User: What surface does this minibinder cover on its target, a HicB-like antitoxin domain-containing protein from Planktothrix?

Target: MDNNNKQVYNYTVILQKEPEVGYHAFCPILKGCHSQGDSFEEAIDNITEAIELYIESLRADDQPIPREDLIVKPLRILA

Starting binder: MSLSELIKLFKKIIKDYMKDKRKLEKIVKENGPDKDKEIKFLKKYARKLRFLIPQLEIGLKNAKEPNEDAEFALKVSQRLLRRIERRLKELQ

Model: It covers a helix bearing both acidic and hydrophobic side chains, along with a nearby strand and its flanking loops. The binder's helix 1 lies by the strand and the start of that helix, while its helix 3 runs from the target's Lys31 loop across Ala50, Leu53 and Tyr54. All structures and binding outcomes here are computer predictions, not measurements. Each variant is compared with the template, meaning the best design so far.

User: What does changing the binder's arginine 83 to glycine do?

Model: Predicted binding is much weaker. Arg83, on helix 3, forms salt bridges with the target's Glu49 and Glu56 and rests against Leu53. Glycine loses all of this, only grazing target Ala60, and the binder sits in a different orientation.

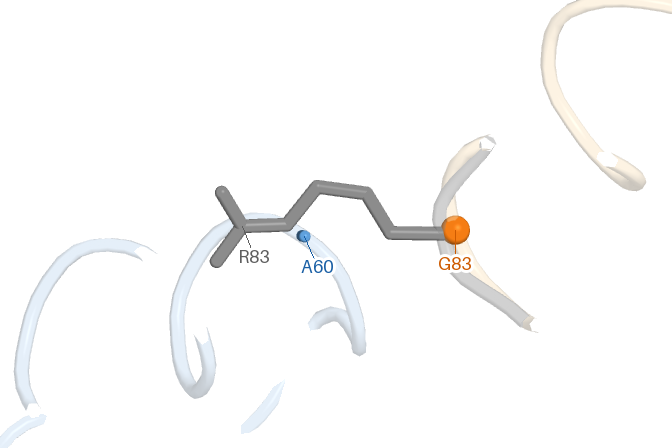
Arginine 83 to glycine near target Ala60, with the old binder overlaid on the new pose, the old side chain gray, the new residue orange and the target blue. These views use one predicted model apiece and draw its polar contacts as dashes; the text follows the consensus of the predictions, so the two can differ.

User: And arginine 83 to phenylalanine?

Model: The modelled interaction gets weaker. Phe83 finds no lasting contact, and the binder's Lys15 also loses target Gln36, while its Glu68 loses a salt bridge to target Lys31. Since both replacements fall short, the position probably needs arginine's charge and reach more than bulk.

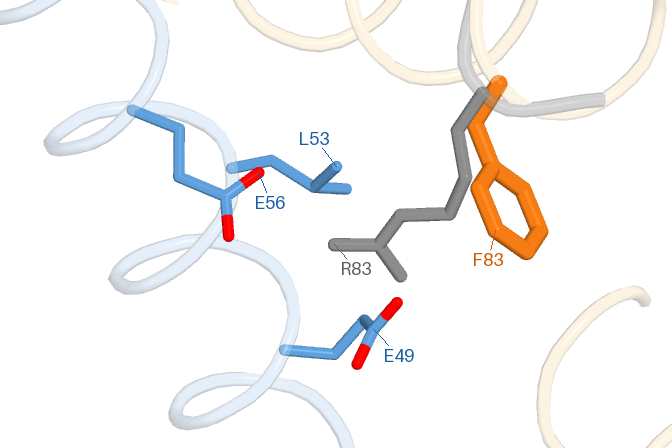
Arginine 83 to phenylalanine, with target Glu49, Leu53 and Glu56.

User: What about phenylalanine 72 to isoleucine?

Model: This is predicted to be very harmful. Phe72, on helix 3, nestles between the target's loop at Gly32 and Cys33 and its helix at Ala50 and Tyr54. The variant cannot be placed reliably, so its contacts are unknown, but a shorter, branched side chain may fail to span that gap.

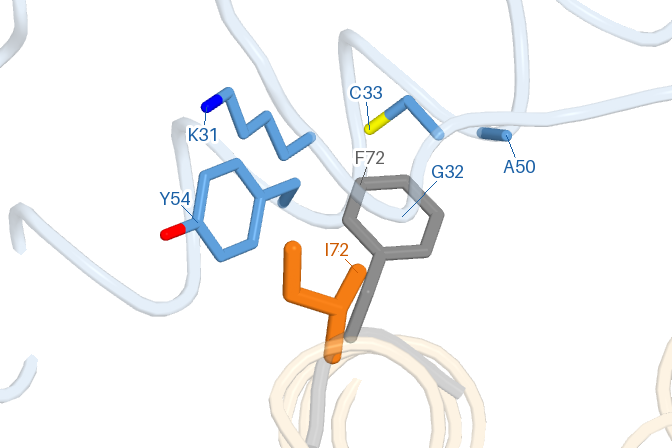
Phenylalanine 72 to isoleucine, with target Gly32, Cys33, Ala50 and Tyr54.

User: How does lysine 75 to tyrosine fare?

Model: It is computed to be strongly unfavorable. Lys75, on helix 3, lies against target Tyr54, pairs with Asp61 and hydrogen-bonds to Gln63. Tyrosine touches target Tyr54, Ser57 and Leu58, with a backbone hydrogen bond to Ser57. Elsewhere, binder Arg22 switches its salt bridge from target Glu42 to Asp45, and binder Arg79 leaves Ser57. The new packing apparently cannot replace lysine's polar interactions.

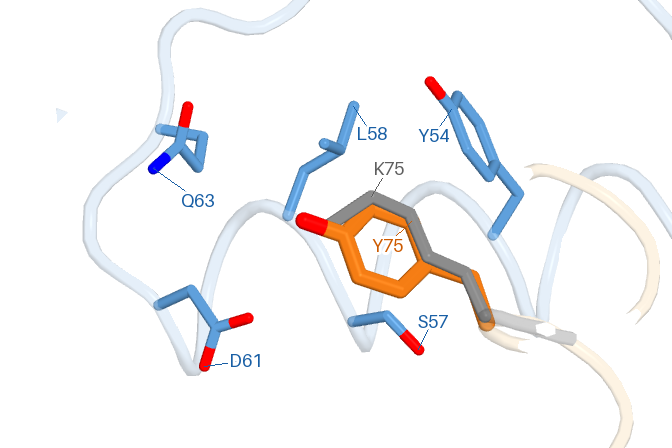
Lysine 75 to tyrosine, with target Tyr54, Ser57, Leu58, Asp61 and Gln63.

User: And aspartate 69 to alanine?

Model: Predicted binding is stronger, and this variant becomes the template. Asp69, on helix 3, sits against target Gly32, which alanine only brushes. Binder Lys11 gains contact with target Gln36, and binder Val76 with target Ala50, although the binder's Lys15 hydrogen bond and Glu68 salt bridge disappear. Removing a charge with no partner on the target plausibly lowers the cost of shedding water beside the loop.

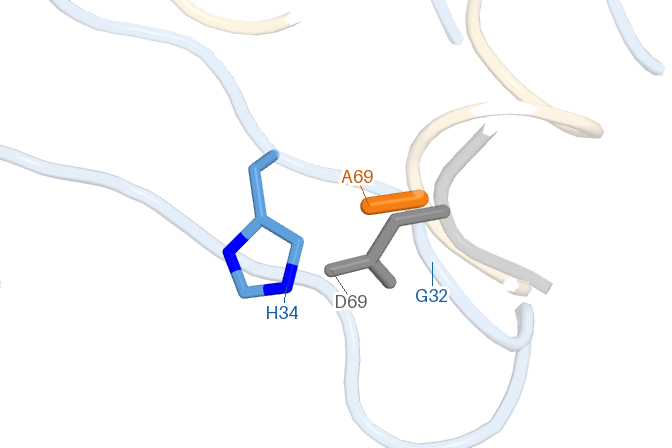
Aspartate 69 to alanine, with target Gly32 and His34.

User: What happens with lysine 12 to glutamate?

Model: The substitution is predicted to be neutral, so the template stays. Either side chain, on helix 1, only skims target Gln36. A position so peripheral seems able to take a charge reversal.

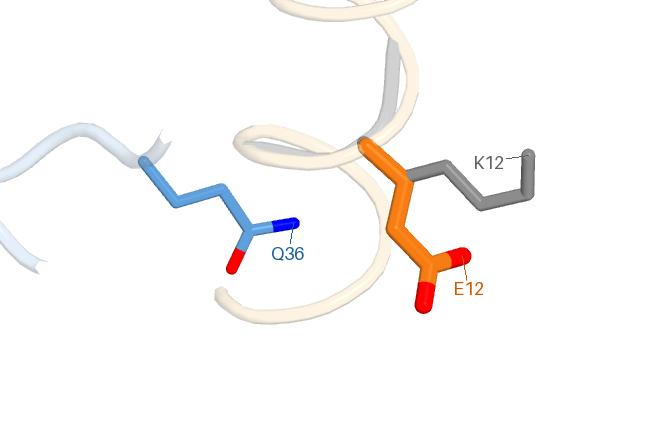
Lysine 12 to glutamate, with target Gln36.

User: And arginine 79 to glycine?

Model: Predicted binding is about the same, and the template keeps arginine. Arg79, on helix 3, lies across target Leu53, Glu56 and Ser57, forming a salt bridge with Glu56. Glycine hardly reaches Leu53 and Ser57. Binder Lys11 loses target Gln36, but binder Lys75 gains packing and a backbone hydrogen bond with Ser57, which may compensate.

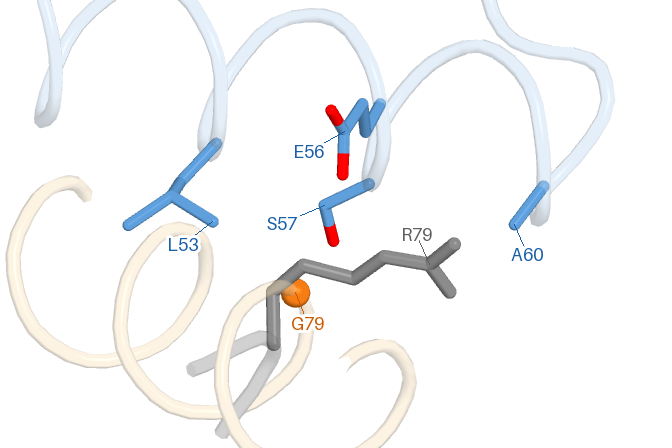
Arginine 79 to glycine, with target Leu53, Glu56, Ser57 and Ala60.

User: What does lysine 11 to asparagine do?

Model: It is predicted to be deleterious. Lys11, on helix 1, rests on His34 and Gln36 of the target's strand, whereas asparagine scarcely meets His34. Binder Lys75 picks up target Leu58, but the shorter, polar residue likely gives up useful packing supplied by lysine's hydrocarbon stem.

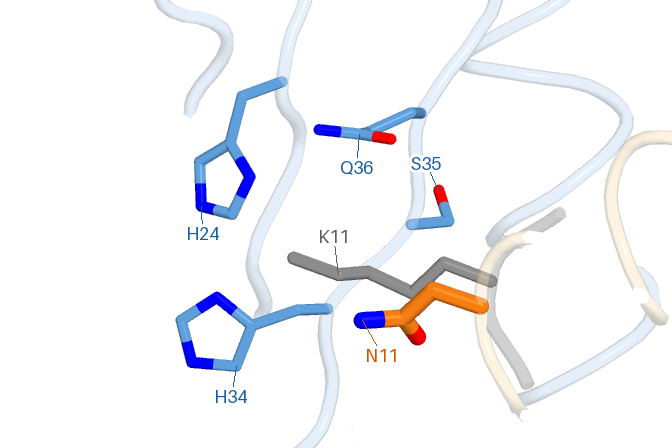
Lysine 11 to asparagine, with target His24, His34, Ser35 and Gln36.

User: How about arginine 22 to histidine?

Model: This is predicted to be harmless, though it is not carried forward. On helix 1, Arg22's salt bridge to target Glu42 gives way to a faint contact with Asp45, while binder Glu68 regains its bridge to target Lys31. Either the changes offset each other or the original pairing contributes little.

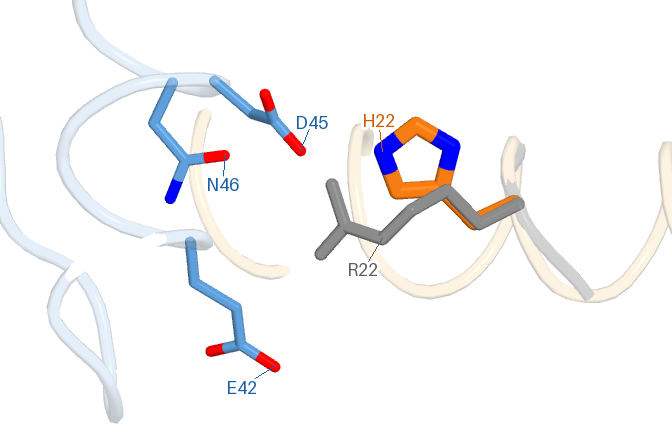
Arginine 22 to histidine, with target Glu42, Asp45 and Asn46.

User: And phenylalanine 72 to tyrosine?

Model: The modelled interaction gets far weaker. Phenylalanine fits among target Gly32, Cys33, Ala50 and Tyr54, but with tyrosine no dependable arrangement emerges. The only addition is a hydroxyl, which may lack room or a hydrogen-bond partner. Together with the isoleucine result, this suggests a site selective for both shape and nonpolar character.

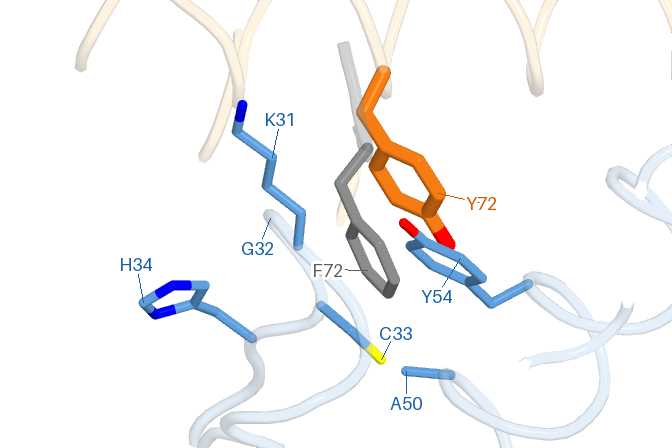
Phenylalanine 72 to tyrosine, with target Gly32, Cys33, His34, Ala50 and Tyr54.

User: What about alanine 69 to isoleucine?

Model: It is computed to be unfavorable. Alanine just grazes target Gly32, while isoleucine presses on both Gly32 and His34, so added contact alone does not explain the result. With alanine ahead of aspartate too, a small side chain seems best suited to this loop.

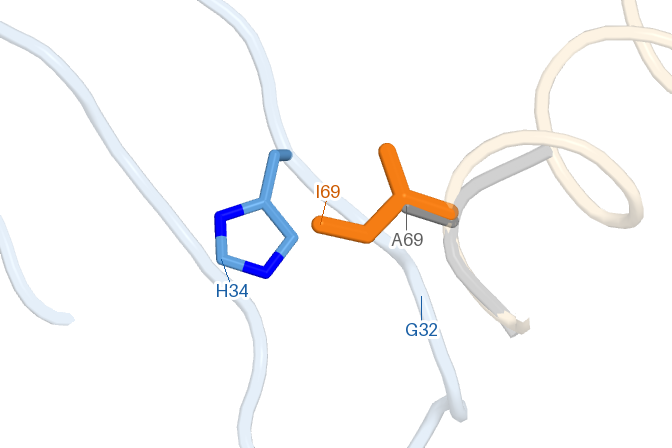
Alanine 69 to isoleucine, with target Gly32 and His34.

User: How does methionine 18 to arginine fare?

Model: Predicted binding is far weaker. Met18, on helix 1, lies against target Asn46 and Glu49. Arginine keeps those contacts and adds salt bridges to target Asp45 and Glu49, so the contacts offer no clear cause. Perhaps partly burying a charged group costs more than the bridges return.

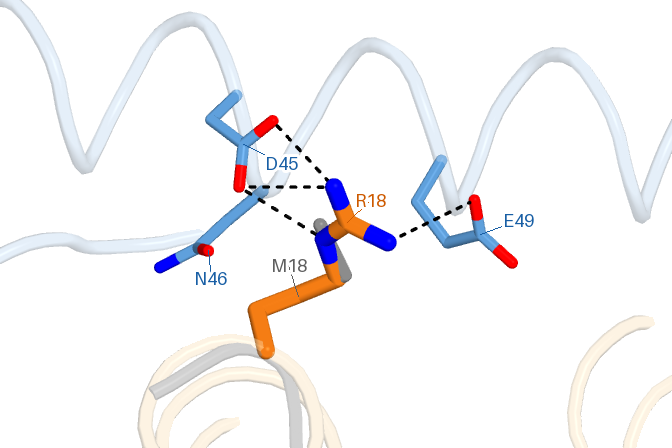
Methionine 18 to arginine, with target Asp45, Asn46 and Glu49.

User: And glutamate 68 to histidine?

Model: The modelled interaction is essentially unchanged, and glutamate stays. Both residues, on helix 3, lean on target Lys31. Glu68 has no salt bridge to it in this template, which may be why its charge is dispensable.

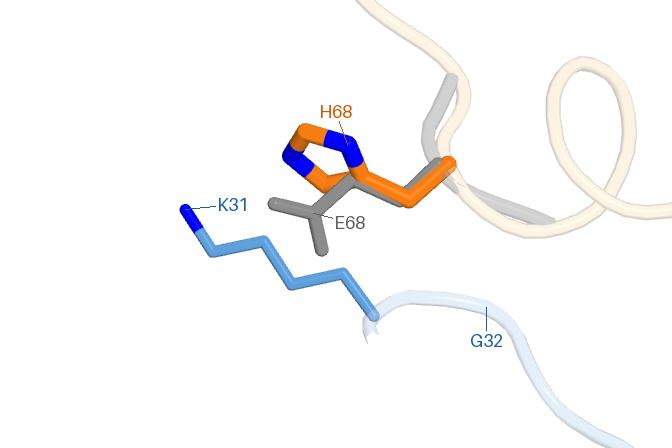
Glutamate 68 to histidine, with target Lys31 and Gly32.

User: What happens with lysine 11 to isoleucine?

Model: This is predicted to be beneficial, and Ile11 joins Ala69 in the template. Isoleucine keeps lysine's contacts with target His34 and Gln36 and adds Ser35, while binder Lys15 recovers its hydrogen bond to Gln36. Given the asparagine result, the strand appears to reward nonpolar packing here, with no need for a charge.

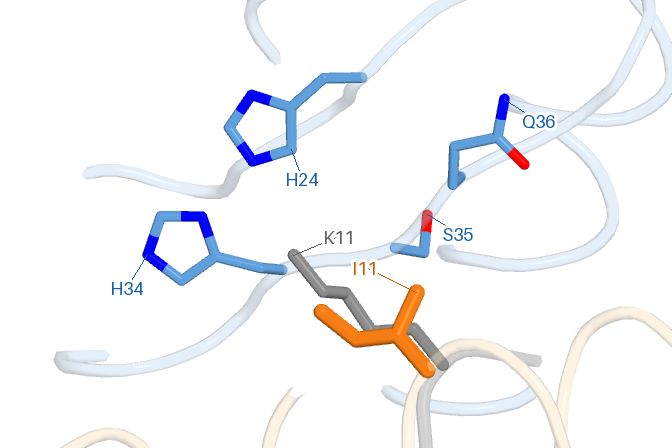
Lysine 11 to isoleucine, with target His24, His34, Ser35 and Gln36.

User: And valine 76 to leucine?

Model: The substitution is predicted to be highly deleterious. Both side chains, on helix 3, meet target Ala50, Leu53 and Tyr54, but the binder's neighboring residues suffer. Phe72 loses target Ala50, Lys75 its salt bridge to target Asp61, and Arg79 its contact with target Leu53. The longer leucine probably wedges the helices apart.

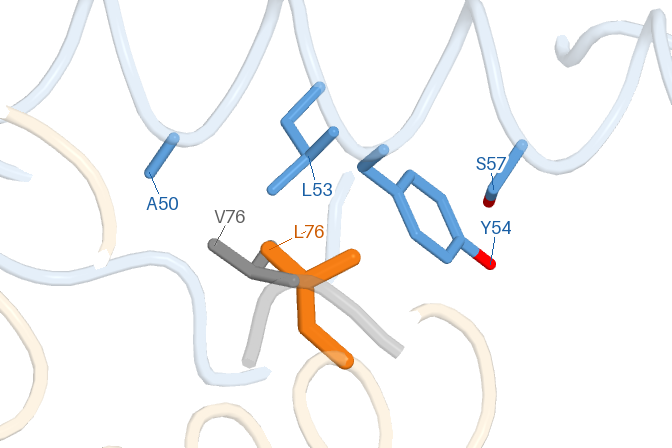
Valine 76 to leucine, with target Ala50, Leu53, Tyr54 and Ser57.

User: What does lysine 19 to tyrosine do?

Model: Predicted binding is much weaker. Lys19, on helix 1, forms a salt bridge with Asp38 in a target loop. The variant's placement is too uncertain to read contacts from, but an uncharged ring cannot make that bridge, and its loss is a plausible cause.

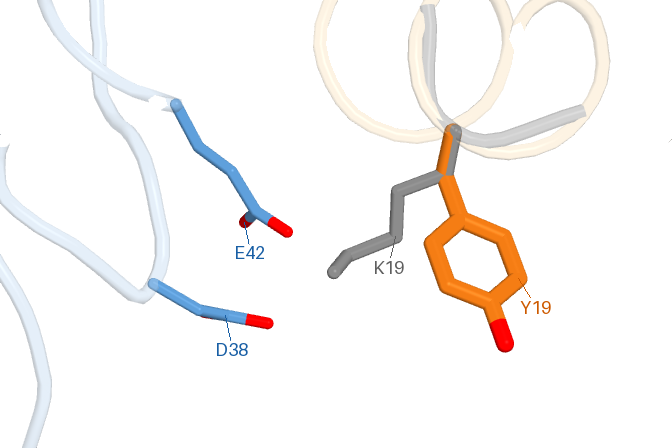
Lysine 19 to tyrosine, with the variant overlaid on the template's pose beside target Asp38 and Glu42.

User: How about leucine 80 to histidine?

Model: It is computed to be very unfavorable. Either residue, on helix 3, touches target Leu53, but with histidine the binder's Lys15 loses its hydrogen bond to target Gln36, and its Val76 parts from target Ala50. A polar ring is presumably a poor match for this hydrophobic patch.

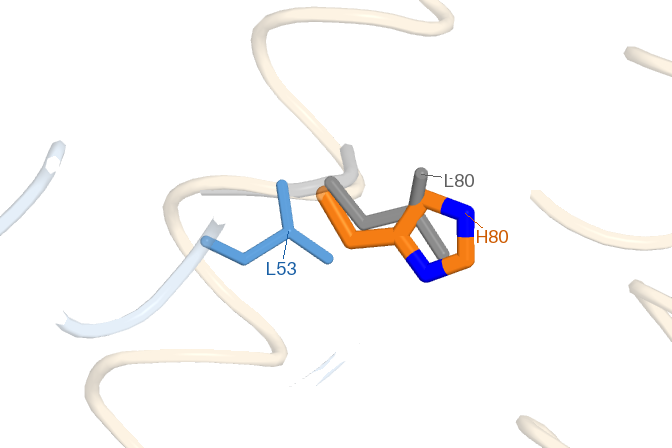
Leucine 80 to histidine, with target Leu53.

User: What about arginine 79 to glycine, now that the template has Ile11?

Model: Again it is predicted to be neutral, and it is not kept. Arginine's packing against target Leu53 and Glu56 is replaced by a backbone hydrogen bond to Ser57, and binder Lys75 gains one there too. Binder Met18 reaches target Asp45 and binder Lys21 pairs with target Glu49, while Ile11 slips off target His34. These shifts may roughly cancel.

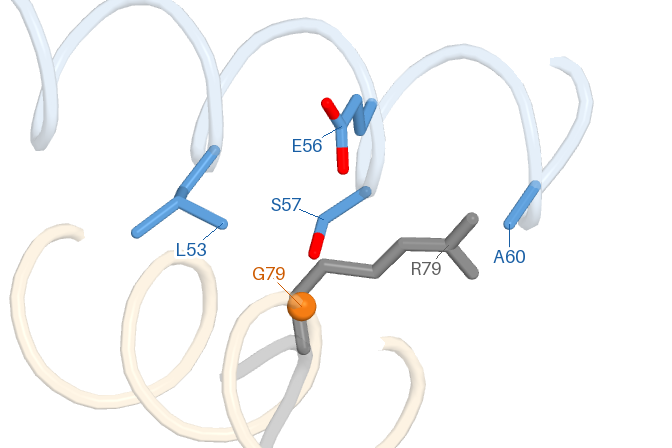
Arginine 79 to glycine in the Ile11 template, with target Leu53, Glu56, Ser57 and Ala60.

User: And arginine 79 to alanine?

Model: The modelled interaction gets stronger, making this variant the template. Alanine retains contact with target Leu53 and gives up Glu56. The useful part of arginine may therefore be its base. A methyl group preserves that packing without a long, flexible chain to immobilize, whereas glycine lacks the methyl and supports a helix poorly, which could explain why it only breaks even.

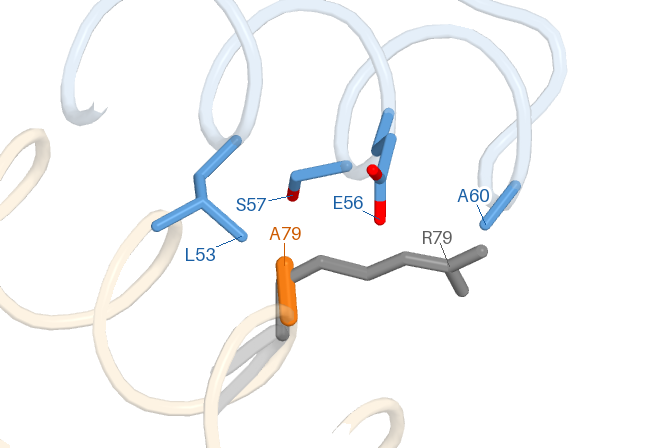
Arginine 79 to alanine, with target Leu53, Glu56, Ser57 and Ala60.

User: Which design ranks highest overall?

Model: The one combining lysine 11 to isoleucine, aspartate 69 to alanine and arginine 79 to alanine. Its predicted binding is much stronger than the starting binder's, and its interface is modelled with confidence.

Final binder: MSLSELIKLFIKIIKDYMKDKRKLEKIVKENGPDKDKEIKFLKKYARKLRFLIPQLEIGLKNAKEPNEAAEFALKVSQALLRRIERRLKELQ

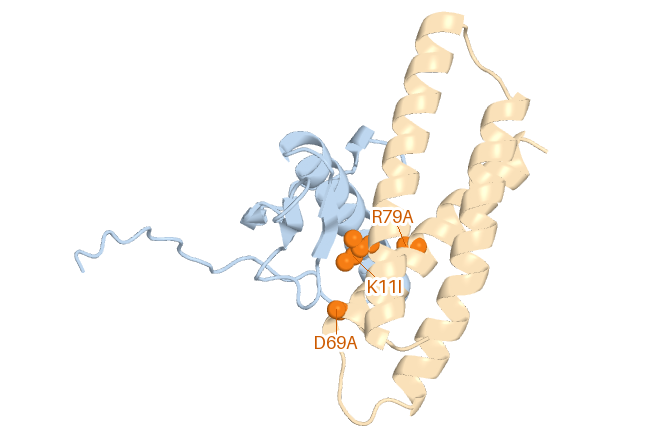
The whole final complex, with the target pale blue, the binder pale orange and the side chains that differ from the start as orange spheres.

User: So what does this target want from a binder?

Model: The predictions favor a closely fitted hydrophobic center on the binder's helix 3. Phe72 fits between the target's loop and helix, Val76 meets target Ala50, Leu53 and Tyr54, and Leu80 covers Leu53. Beside them, alanine is the best residue tried at binder positions 69 and 79. On helix 1, nonpolar side chains are favored at Ile11, against the target's strand, and Met18, against its helix.

Around that center, the predictions favor long, positive binder side chains facing target acids: Lys19 toward Asp38 and Glu42, Lys75 toward Asp61, and Arg83 toward Glu49 and Glu56. Binder Lys15 also meets target Gln36 and Asp38, though no variant tests it. Binder positions 12, 22 and 68 each tolerate the one substitution tried.

The changes to avoid, by these predictions, are reshaping Phe72, adding bulk at 69 or 76, placing a short polar residue at 11 or a polar ring at 80, and removing the charges at 19, 75 or 83. Nor is extra positive charge automatically useful on this acidic surface: arginine at binder position 18 adds salt bridges, yet its predicted binding is far weaker.